# Design review: a minibinder against ribosomal protein bL9

The target is bL9, a protein of the large ribosomal subunit, from a Candidatus Uhrbacteria bacterium.

Target sequence: MKVVFLQTVKKVAQKGVVKEVADGYARNFLIPHGLAKPATAEALQELKAEAERRKREAEEDLARVERIADSLDGYELEITVKISPAGTFYGGLAVKRISEELKKRGFSIAPEQISFKTDGPIKEPGAYEAVINFDHGLEAEIKIMVEGKEETL

The binder is a helical minibinder of 90 residues, and it starts from this sequence: QQQQEQKEEIIQELIQAIQQLEQEVQEVEEMQEQASQLEKQMLQQMGGGAGSSARERVERIFARIRKRFRKRKRAIRRRIYLLRIELESL

Modelled complex:
Amino acid sequence: MKVVFLQTVKKVAQKGVVKEVADGYARNFLIPHGLAKPATAEALQELKAEAERRKREAEEDLARVERIADSLDGYELEITVKISPAGTFYGGLAVKRISEELKKRGFSIAPEQISFKTDGPIKEPGAYEAVINFDHGLEAEIKIMVEGKEETL
Amino acid sequence: QQQQEQKEEIIQELIQAIQQLEQEVQEVEEMQEQASQLEKQMLQQMGGGAGSSARERVERIFARIRKRFRKRKRAIRRRIYLLRIELESL
């Protein structure tokens, strides 16, 4: 009998596969355990509809991520950081701070998505570049303009 | 049988298309690396004698070049993702 697999069954079929199996195997093991159901016209139609829904959702997710990446690509982020009398930053400027500054500008970017092109945190004023990594291998490059503000007193 | 052979042929075509697109991404990445090396060389040859305005112009030109490569990679990766979704449906 033909069945639609509801779960992956090792060495037999992956979830969502339509396969001809022995009737006894289907009736006495697969179906009772919820691992498959009979491949009726209704079941095949539901499977096709689910596949189309998943494809549409994947396309929508990709489009959402592409819009975010395109908006960030080439973005110039200006940050002012307090500097010591010696001209260095207190503790350096790390990806967490970049994430927070991007959030203030309406970009929800986790620190794990951010990579500096330099080795380690930014420690002095200047212009820097960072890569923002997204799902699906998408990336954007931003420019970080860092200015020092000397602490008075 | 014929249906199974047609399905296997479609799967192979999708795999080949994905492999070709992955190769194209790698070629773009190689061009990006070459552009980065050229930018570095030009800025080093300019030294301190060229003034900040000339350096900024060079940096702006190469930033545009890098952006064009990133946009191209995004377009190719979009196609790879959609092909992989189609492959999973088979």
């Amino acid at each position: 009998m033909k069945v639609v697999f509801l779960q992956t069954v090792k060495k037999v079929a992956q979830k969502g596969v339509v396969k001809e199996v022995a009737d006894g195997y289907a009736r006495n093991f697969l179906i009772p355990h919820g691992l498959a159901k009979p491949a009726t016209a209704e079941a095949l139609q539901e499977l096709k509809a689910e596949a189309e829904r998943r494809k549409r959702e994947a396309e929508e997710d990709l489009a959402r991520v592409e819009r975010i990446a395109d908006s960030l690509d080439g973005y110039e982020l200006e940050i002012t950081v307090k500097i010591s009398p010696a001209g260095t930053f207190y503790g350096g400027l790390a990806v967490k701070r970049i994430s927070e500054e991007l959030k203030k500008r309406g970009f929800s970017i986790a620190p794990e998505q951010i990579s500096f092109k330099t080795d380690g945190p930014i420690k002095e004023p200047g212009a820097y570049e960072a890569v923002i990594n997204f799902d699906h291998g998408l990336e954007a490059e931003i420019k970080i303009m860092v200015e020092g503000k000397e602490e008075t007193l | 049988q014929q249906q199974q052979e047609q399905k296997e042929e479609i799967i192979q075509e999708l795999i080949q298309a994905i492999q070709q697109l992955e190769q194209e991404v790698q070629e773009v990445e190689e061009m990006q690396e070459q552009a980065s090396q050229l930018e570095k060389q030009m800025l080093q040859q300019m030294g301190g004698g060229a003034g900040s305005s000339a350096r900024e112009r060079v940096e702006r030109i190469f930033a545009r070049i890098r952006k064009r490569f990133r946009k191209r990679k995004r377009a190719i990766r979009r196609r790879i993702y959609l092909l992989r979704i189609e492959l999973e449906s088979l």

The site runs along a helical stretch of the target from A51 to D70, continues into the loop at D73 and G74, and takes in H136 and the strand residues K2 and G137 to E141. All structures and binding outcomes here are computational predictions, and none has been measured in an assay.

Each mutant makes one swap in the binder and is compared with the parent sequence, meaning the best design up to that point.

## Polar positions on the binder's helices

The first mutant, E88Q, removes a negative charge near the end of the second helix. The starting design has no reliable placement on the target, so E88 has no partner that can be named. Predicted binding after E88Q is on par with that of the parent sequence. The placement remains uncertain, and E88 stays.

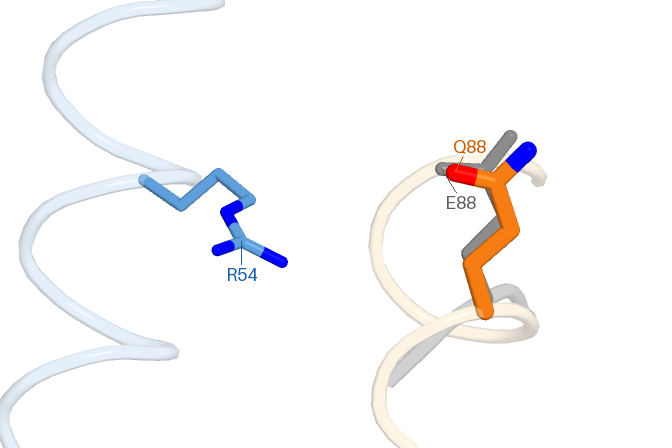
The E88Q swap near target R54, with the old side chain in gray, the new one in orange and the target in blue. Here and below, any dashes link polar atoms that lie close in one sampled model; only those that persist from model to model count as bonds in the text.

R70H replaces a long, positive side chain in the middle of the second helix with a shorter, mostly neutral ring. R70 has no assignable contacts in this parent. Carrying R70H, the binder is unchanged in predicted binding. It still lacks a settled position, so the result says little about the chemistry here, and the swap is dropped.

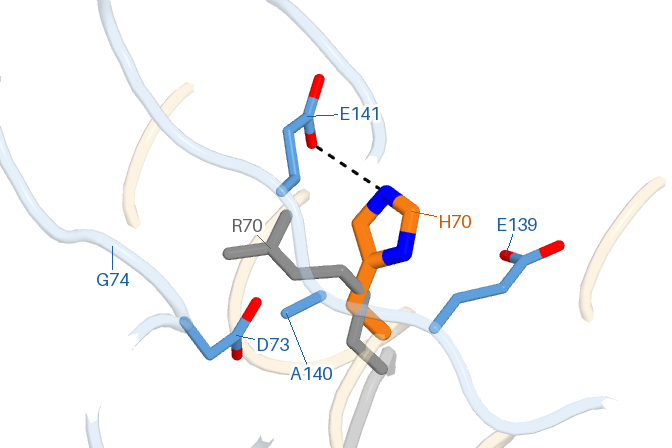
R70H on the binder, shown with target D73, G74, E139, A140 and E141.

K67R, about a turn earlier, keeps the positive charge but spreads it over a guanidinium group. What the lysine touches is likewise unresolved. With K67R, modelled binding to the target stays where it was. No dependable interface emerges, and the parent keeps K67.

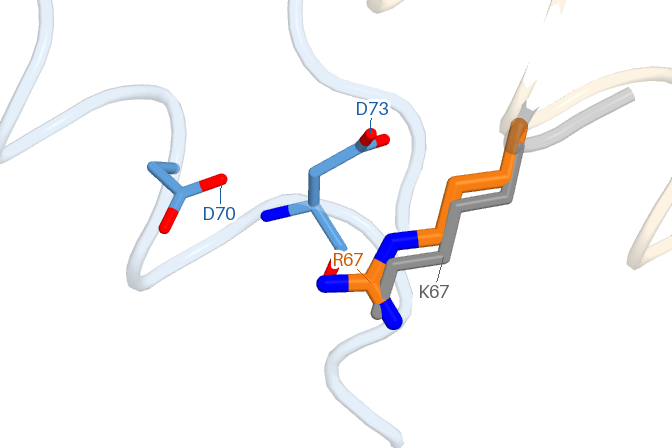
The binder's K67R swap beside target D70 and D73.

Q19A trims a glutamine in the first helix, again with no defined partner, to a helix-favoring alanine. Introduced into the parent sequence, it produces no net change in predicted binding. How the two proteins meet remains unclear, and the swap is not kept.

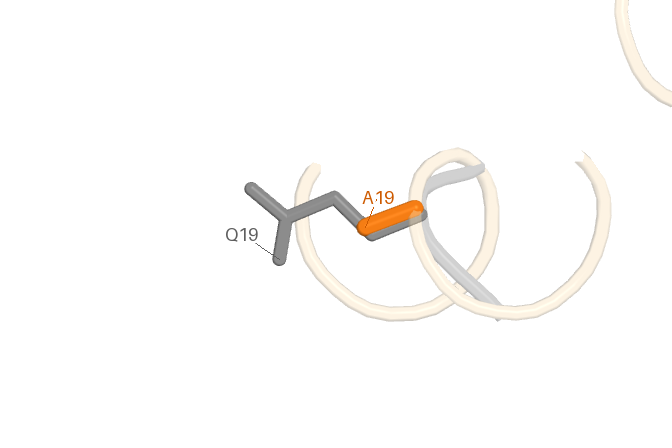
Q19A, with the old binder laid onto the new pose and no target residue close enough to draw.

S53A removes a hydroxyl near the start of the second helix, where the serine has no established target contact. This binder is expected to bind about as strongly as the parent sequence. Its position on the target is no clearer, and S53 stays.

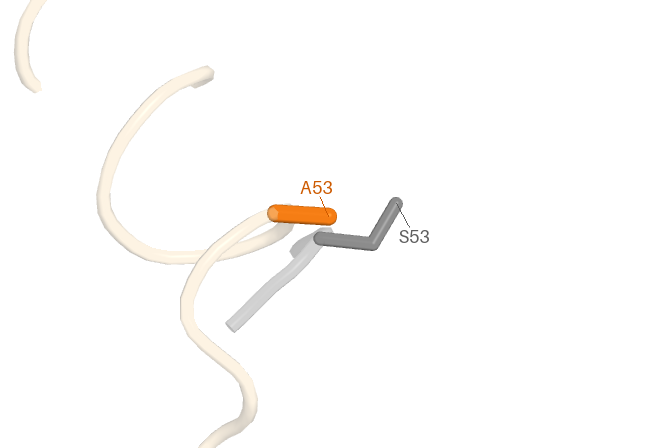
The S53A swap, with no target residue within drawing range.

## The binder's C-terminal end

I85D puts a short, negative side chain in place of a hydrophobic one late in the second helix. The isoleucine's contacts are undefined in this parent. In the prediction, the I85D mutant looks like a step backward. Neither version docks reliably, so contacts cannot explain the loss, though reduced hydrophobic surface or aspartate's poor fit in helices may contribute. I85 is retained.

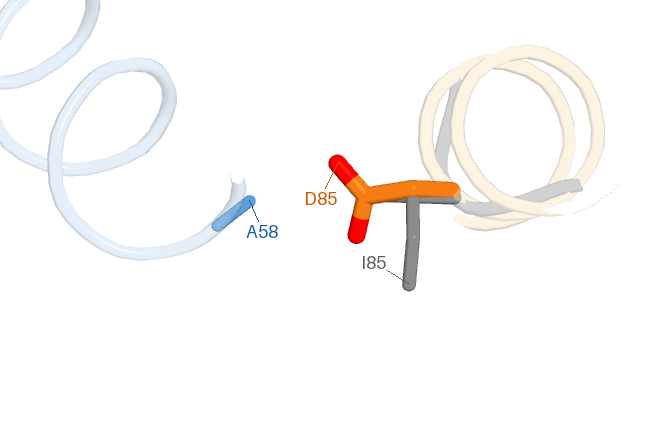
I85D near target A58, with the old binder laid onto the new pose.

S89N exchanges the penultimate residue, a serine with no identifiable partner, for a somewhat longer amide. Predicted binding after S89N is better than that of the parent sequence. The binder now takes a defined position, with N89 resting against target A51 and hydrogen bonding to target R54. The amide's added reach plausibly secures this end of the helix. S89N is carried forward.

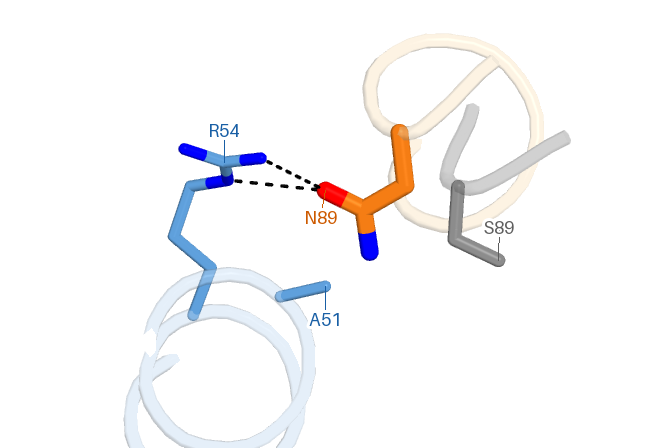
The binder's S89N swap with target A51 and R54.

## The acidic patch at target D73 and E141

R70A cuts the binder's arginine back to a methyl group. In the current parent, R70 forms salt bridges with target D73 and E141 and lies against target A140 and E141. Carrying R70A, the binder is severely impaired in predicted binding. It also loses its defined placement, which suggests that the arginine anchors the helix by linking an acidic loop residue to an acidic strand residue. The earlier tolerance of R70H probably reflects a parent with no settled interface to lose. R70 stays.

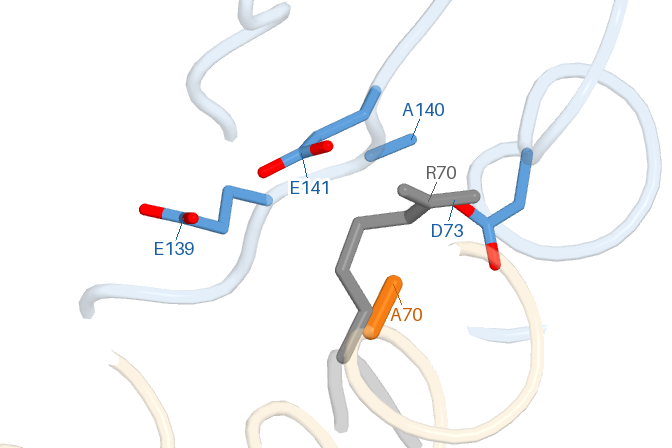
R70A on the binder, shown with target D73, E139, A140 and E141.

## Target A58 and the binder's outlying positions

I85V shortens by one carbon the binder's isoleucine, which now sits against target A58. With this swap, computed binding stays where it was. V85 keeps the contact with A58, so a smaller branched hydrophobic residue appears to do the same job. The parent keeps I85.

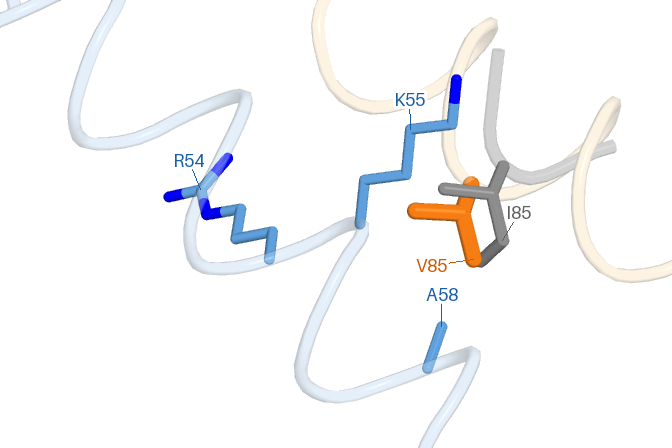
The I85V swap alongside target R54, K55 and A58.

I76Y places an aromatic ring at a second-helix position where the isoleucine makes no lasting contact with the target. Introduced into the parent sequence, it produces a gain in predicted binding. Y76 makes no lasting contact either, and binder R74 loses a salt bridge with target D73, so the contacts do not account for the gain. An effect on the binder's own fold is possible but unproven. I76Y joins S89N in the parent.

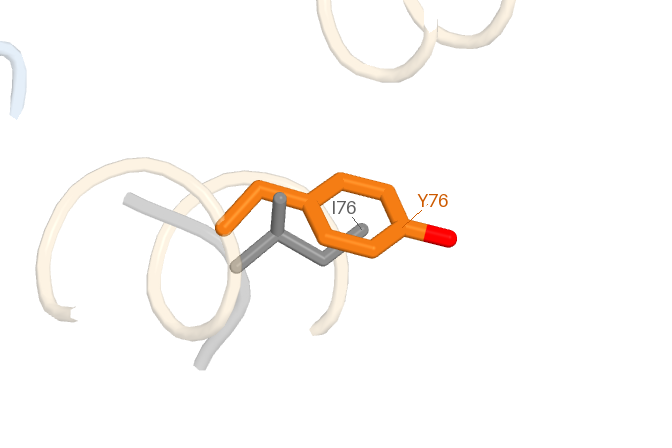
The binder's I76Y swap, with no target residue near enough to show.

Q4E adds a negative charge near the start of the first helix, where the glutamine has no consistent target partner. This binder is predicted to bind about as strongly as the parent sequence. E4 only grazes target K19, apparently too lightly for the opposite charges to matter. The swap is left behind.

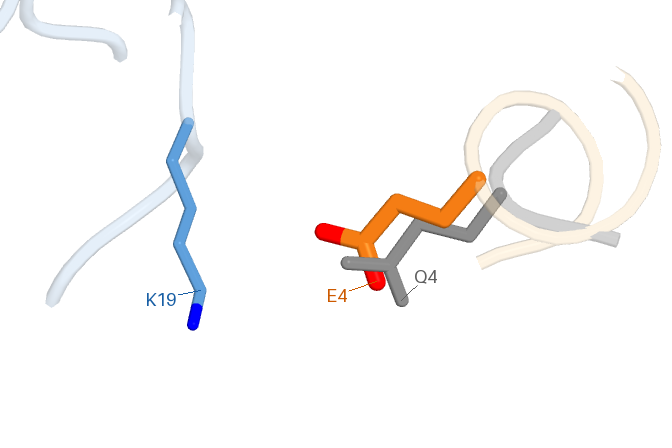
Q4E on the binder, with target K19.

I85Q replaces the isoleucine lying against target A58 with a flexible, uncharged polar side chain. As modelled, the I85Q mutant looks like a large step backward. The binder no longer holds a reliable position. Since valine is tolerated while aspartate and glutamine both lose ground, the likely requirement is hydrophobic character. Glutamine suits helices well, so helix propensity alone is an unlikely explanation. I85 stays.

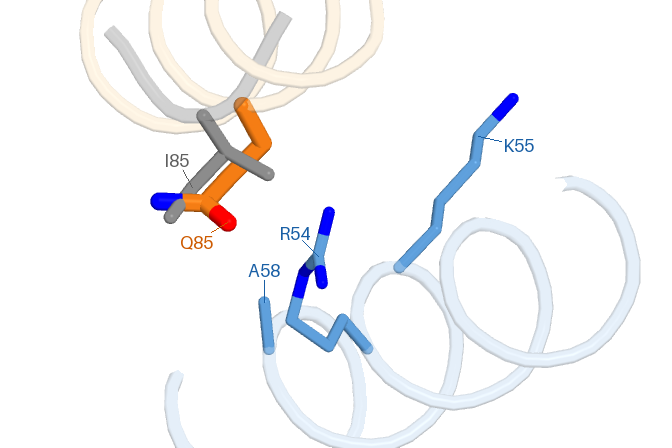
The I85Q swap with target R54, K55 and A58.

## The middle of the site, around target L62 and E66

R78A removes most of a binder arginine that lies against target L62 and forms a salt bridge with target E66. Predicted binding after R78A is far better than that of the parent sequence. A78 still touches L62, and the neighboring contacts rearrange. Binder R74 gains a salt bridge with target E66, binder K71 gains one with target D70, and binder R70 settles against target D73. Binder R66 loses its salt bridges with target E129 and E141, along with an unfavorable approach to the like-charged target K117.

One reading is that a small residue lets the helix seat better over L62, while R74 takes care of E66. On that reading, the salt bridge made by R78 is worth less than the room its side chain occupies. R78A is carried forward.

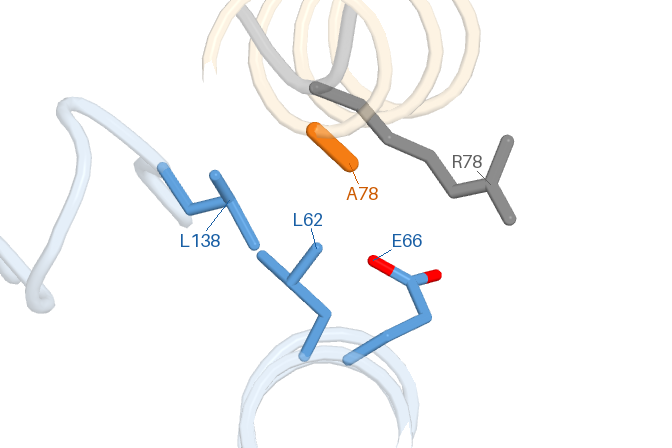
The binder's R78A swap with target L62, E66 and L138.

L82E introduces a carboxylate in place of a binder leucine that nestles among target A58, E59 and L62. Carrying L82E, the binder is heavily impaired in predicted binding. E82 retains only the contact with L62. Further along, binder K71 loses its salt bridge with target D70, and binder R74 loses its hold on target E66. New contacts from R74 to target D73 and from binder I85 to target K55 and A58 do not compensate. The likely cost comes from putting a negative charge on a hydrophobic patch next to the acidic E59. L82 is retained.

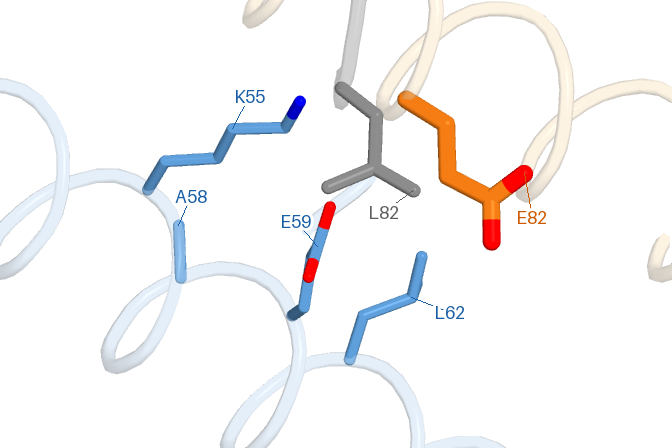
L82E on the binder, shown with target K55, A58, E59 and L62.

A78W puts the largest aromatic side chain where the binder's alanine touches target L62. With A78W, modelled binding to the target gets much worse. W78 reaches target A63 and E66 as well as L62, but touching more of the target does not mean fitting it better. The ring probably takes up more room than the two helices can spare, and A78 stays.

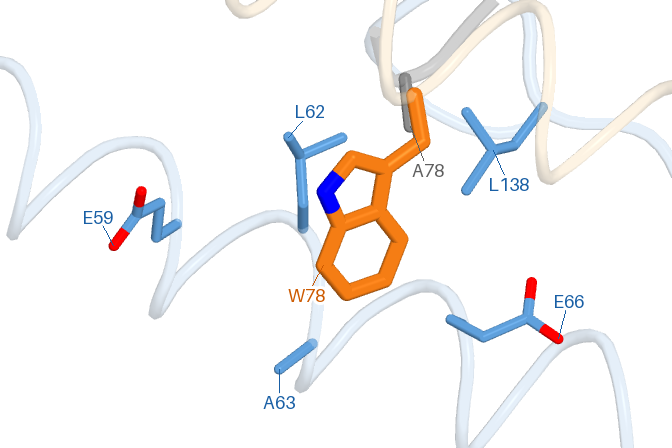
The A78W swap among target E59, L62, A63, E66 and L138.

A78I replaces the same alanine, still facing target L62, with a medium-sized, branched hydrophobic residue. Introduced into the parent sequence, it produces a large loss in predicted binding. I78 touches target L62 and E66, while binder K67 loses contact with target D73, binder K71 loses its salt bridge with target D70, and binder R74 no longer lies against E66. Binder R66 and K73 gain salt bridges with target E129 and E139, respectively, and R74 gains contact with D70, without offsetting the loss.

Arginine, tryptophan and isoleucine differ widely in chemistry, yet all fare far worse than alanine, which points to size as the shared problem. The parent keeps A78.

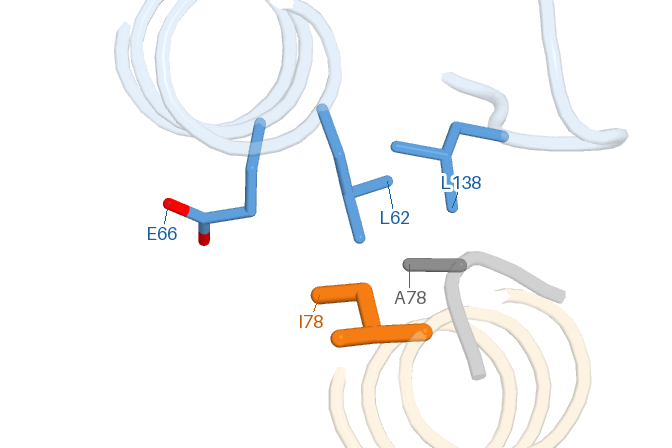
The binder's A78I swap with target L62, E66 and L138.

## The whole interface

The best design carries S89N, I76Y and R78A. It is predicted to bind far better than the starting design, and its modelled interface is well defined.

Final sequence: QQQQEQKEEIIQELIQAIQQLEQEVQEVEEMQEQASQLEKQMLQQMGGGAGSSARERVERIFARIRKRFRKRKRAYRARIYLLRIELENL

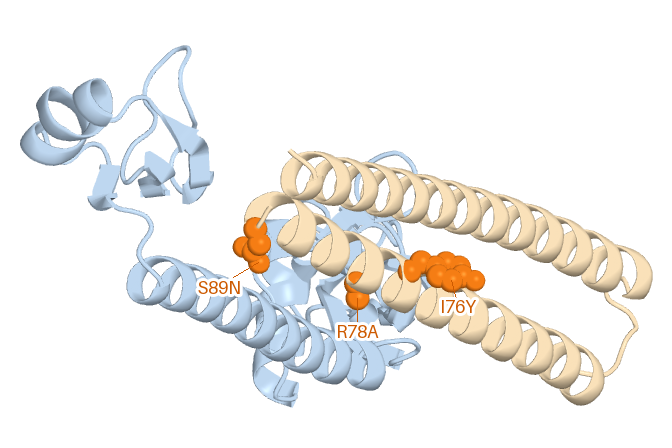
The final complex, with the target in pale blue, the binder in pale orange and the side chains that differ from the start as orange spheres.

The predictions favor a binder that lays its second helix along the site, with long, positive side chains facing the acidic end. Binder R70 pairs with target D73 and E141, and trimming it to alanine is very costly. Binder R74 forms salt bridges with target E66, D70 and D73 and hydrogen bonds to the backbone of target E139. Binder R77 pairs with target E139 and hydrogen bonds to the backbone of target G137, while binder K71 pairs with target D70 and binder K67 rests on target D73. The case for K71, R74 and R77 comes from modelled contacts alone, since no mutant changes them.

In the middle, the predictions favor a close, mostly hydrophobic fit. Binder A78, Y81 and L82 surround target L62, with Y81 also meeting target H136 and L82 meeting target A58 and E59. Binder position 85 does best with isoleucine or valine, even though it is not among the final design's steady contacts. Tyrosine is preferred to isoleucine at binder position 76, for reasons the interface does not reveal.

At the target's basic end, the favored design is polar and acidic. Binder N89 hydrogen bonds to target R54 and the backbone of target A51, and binder E86 and E88 pair with target K55 and R54, respectively. Overall, the predictions favor keeping asparagine at binder position 89 and arginine at 70, while avoiding bulk at 78, a negative charge at 82, and polar or acidic side chains at 85.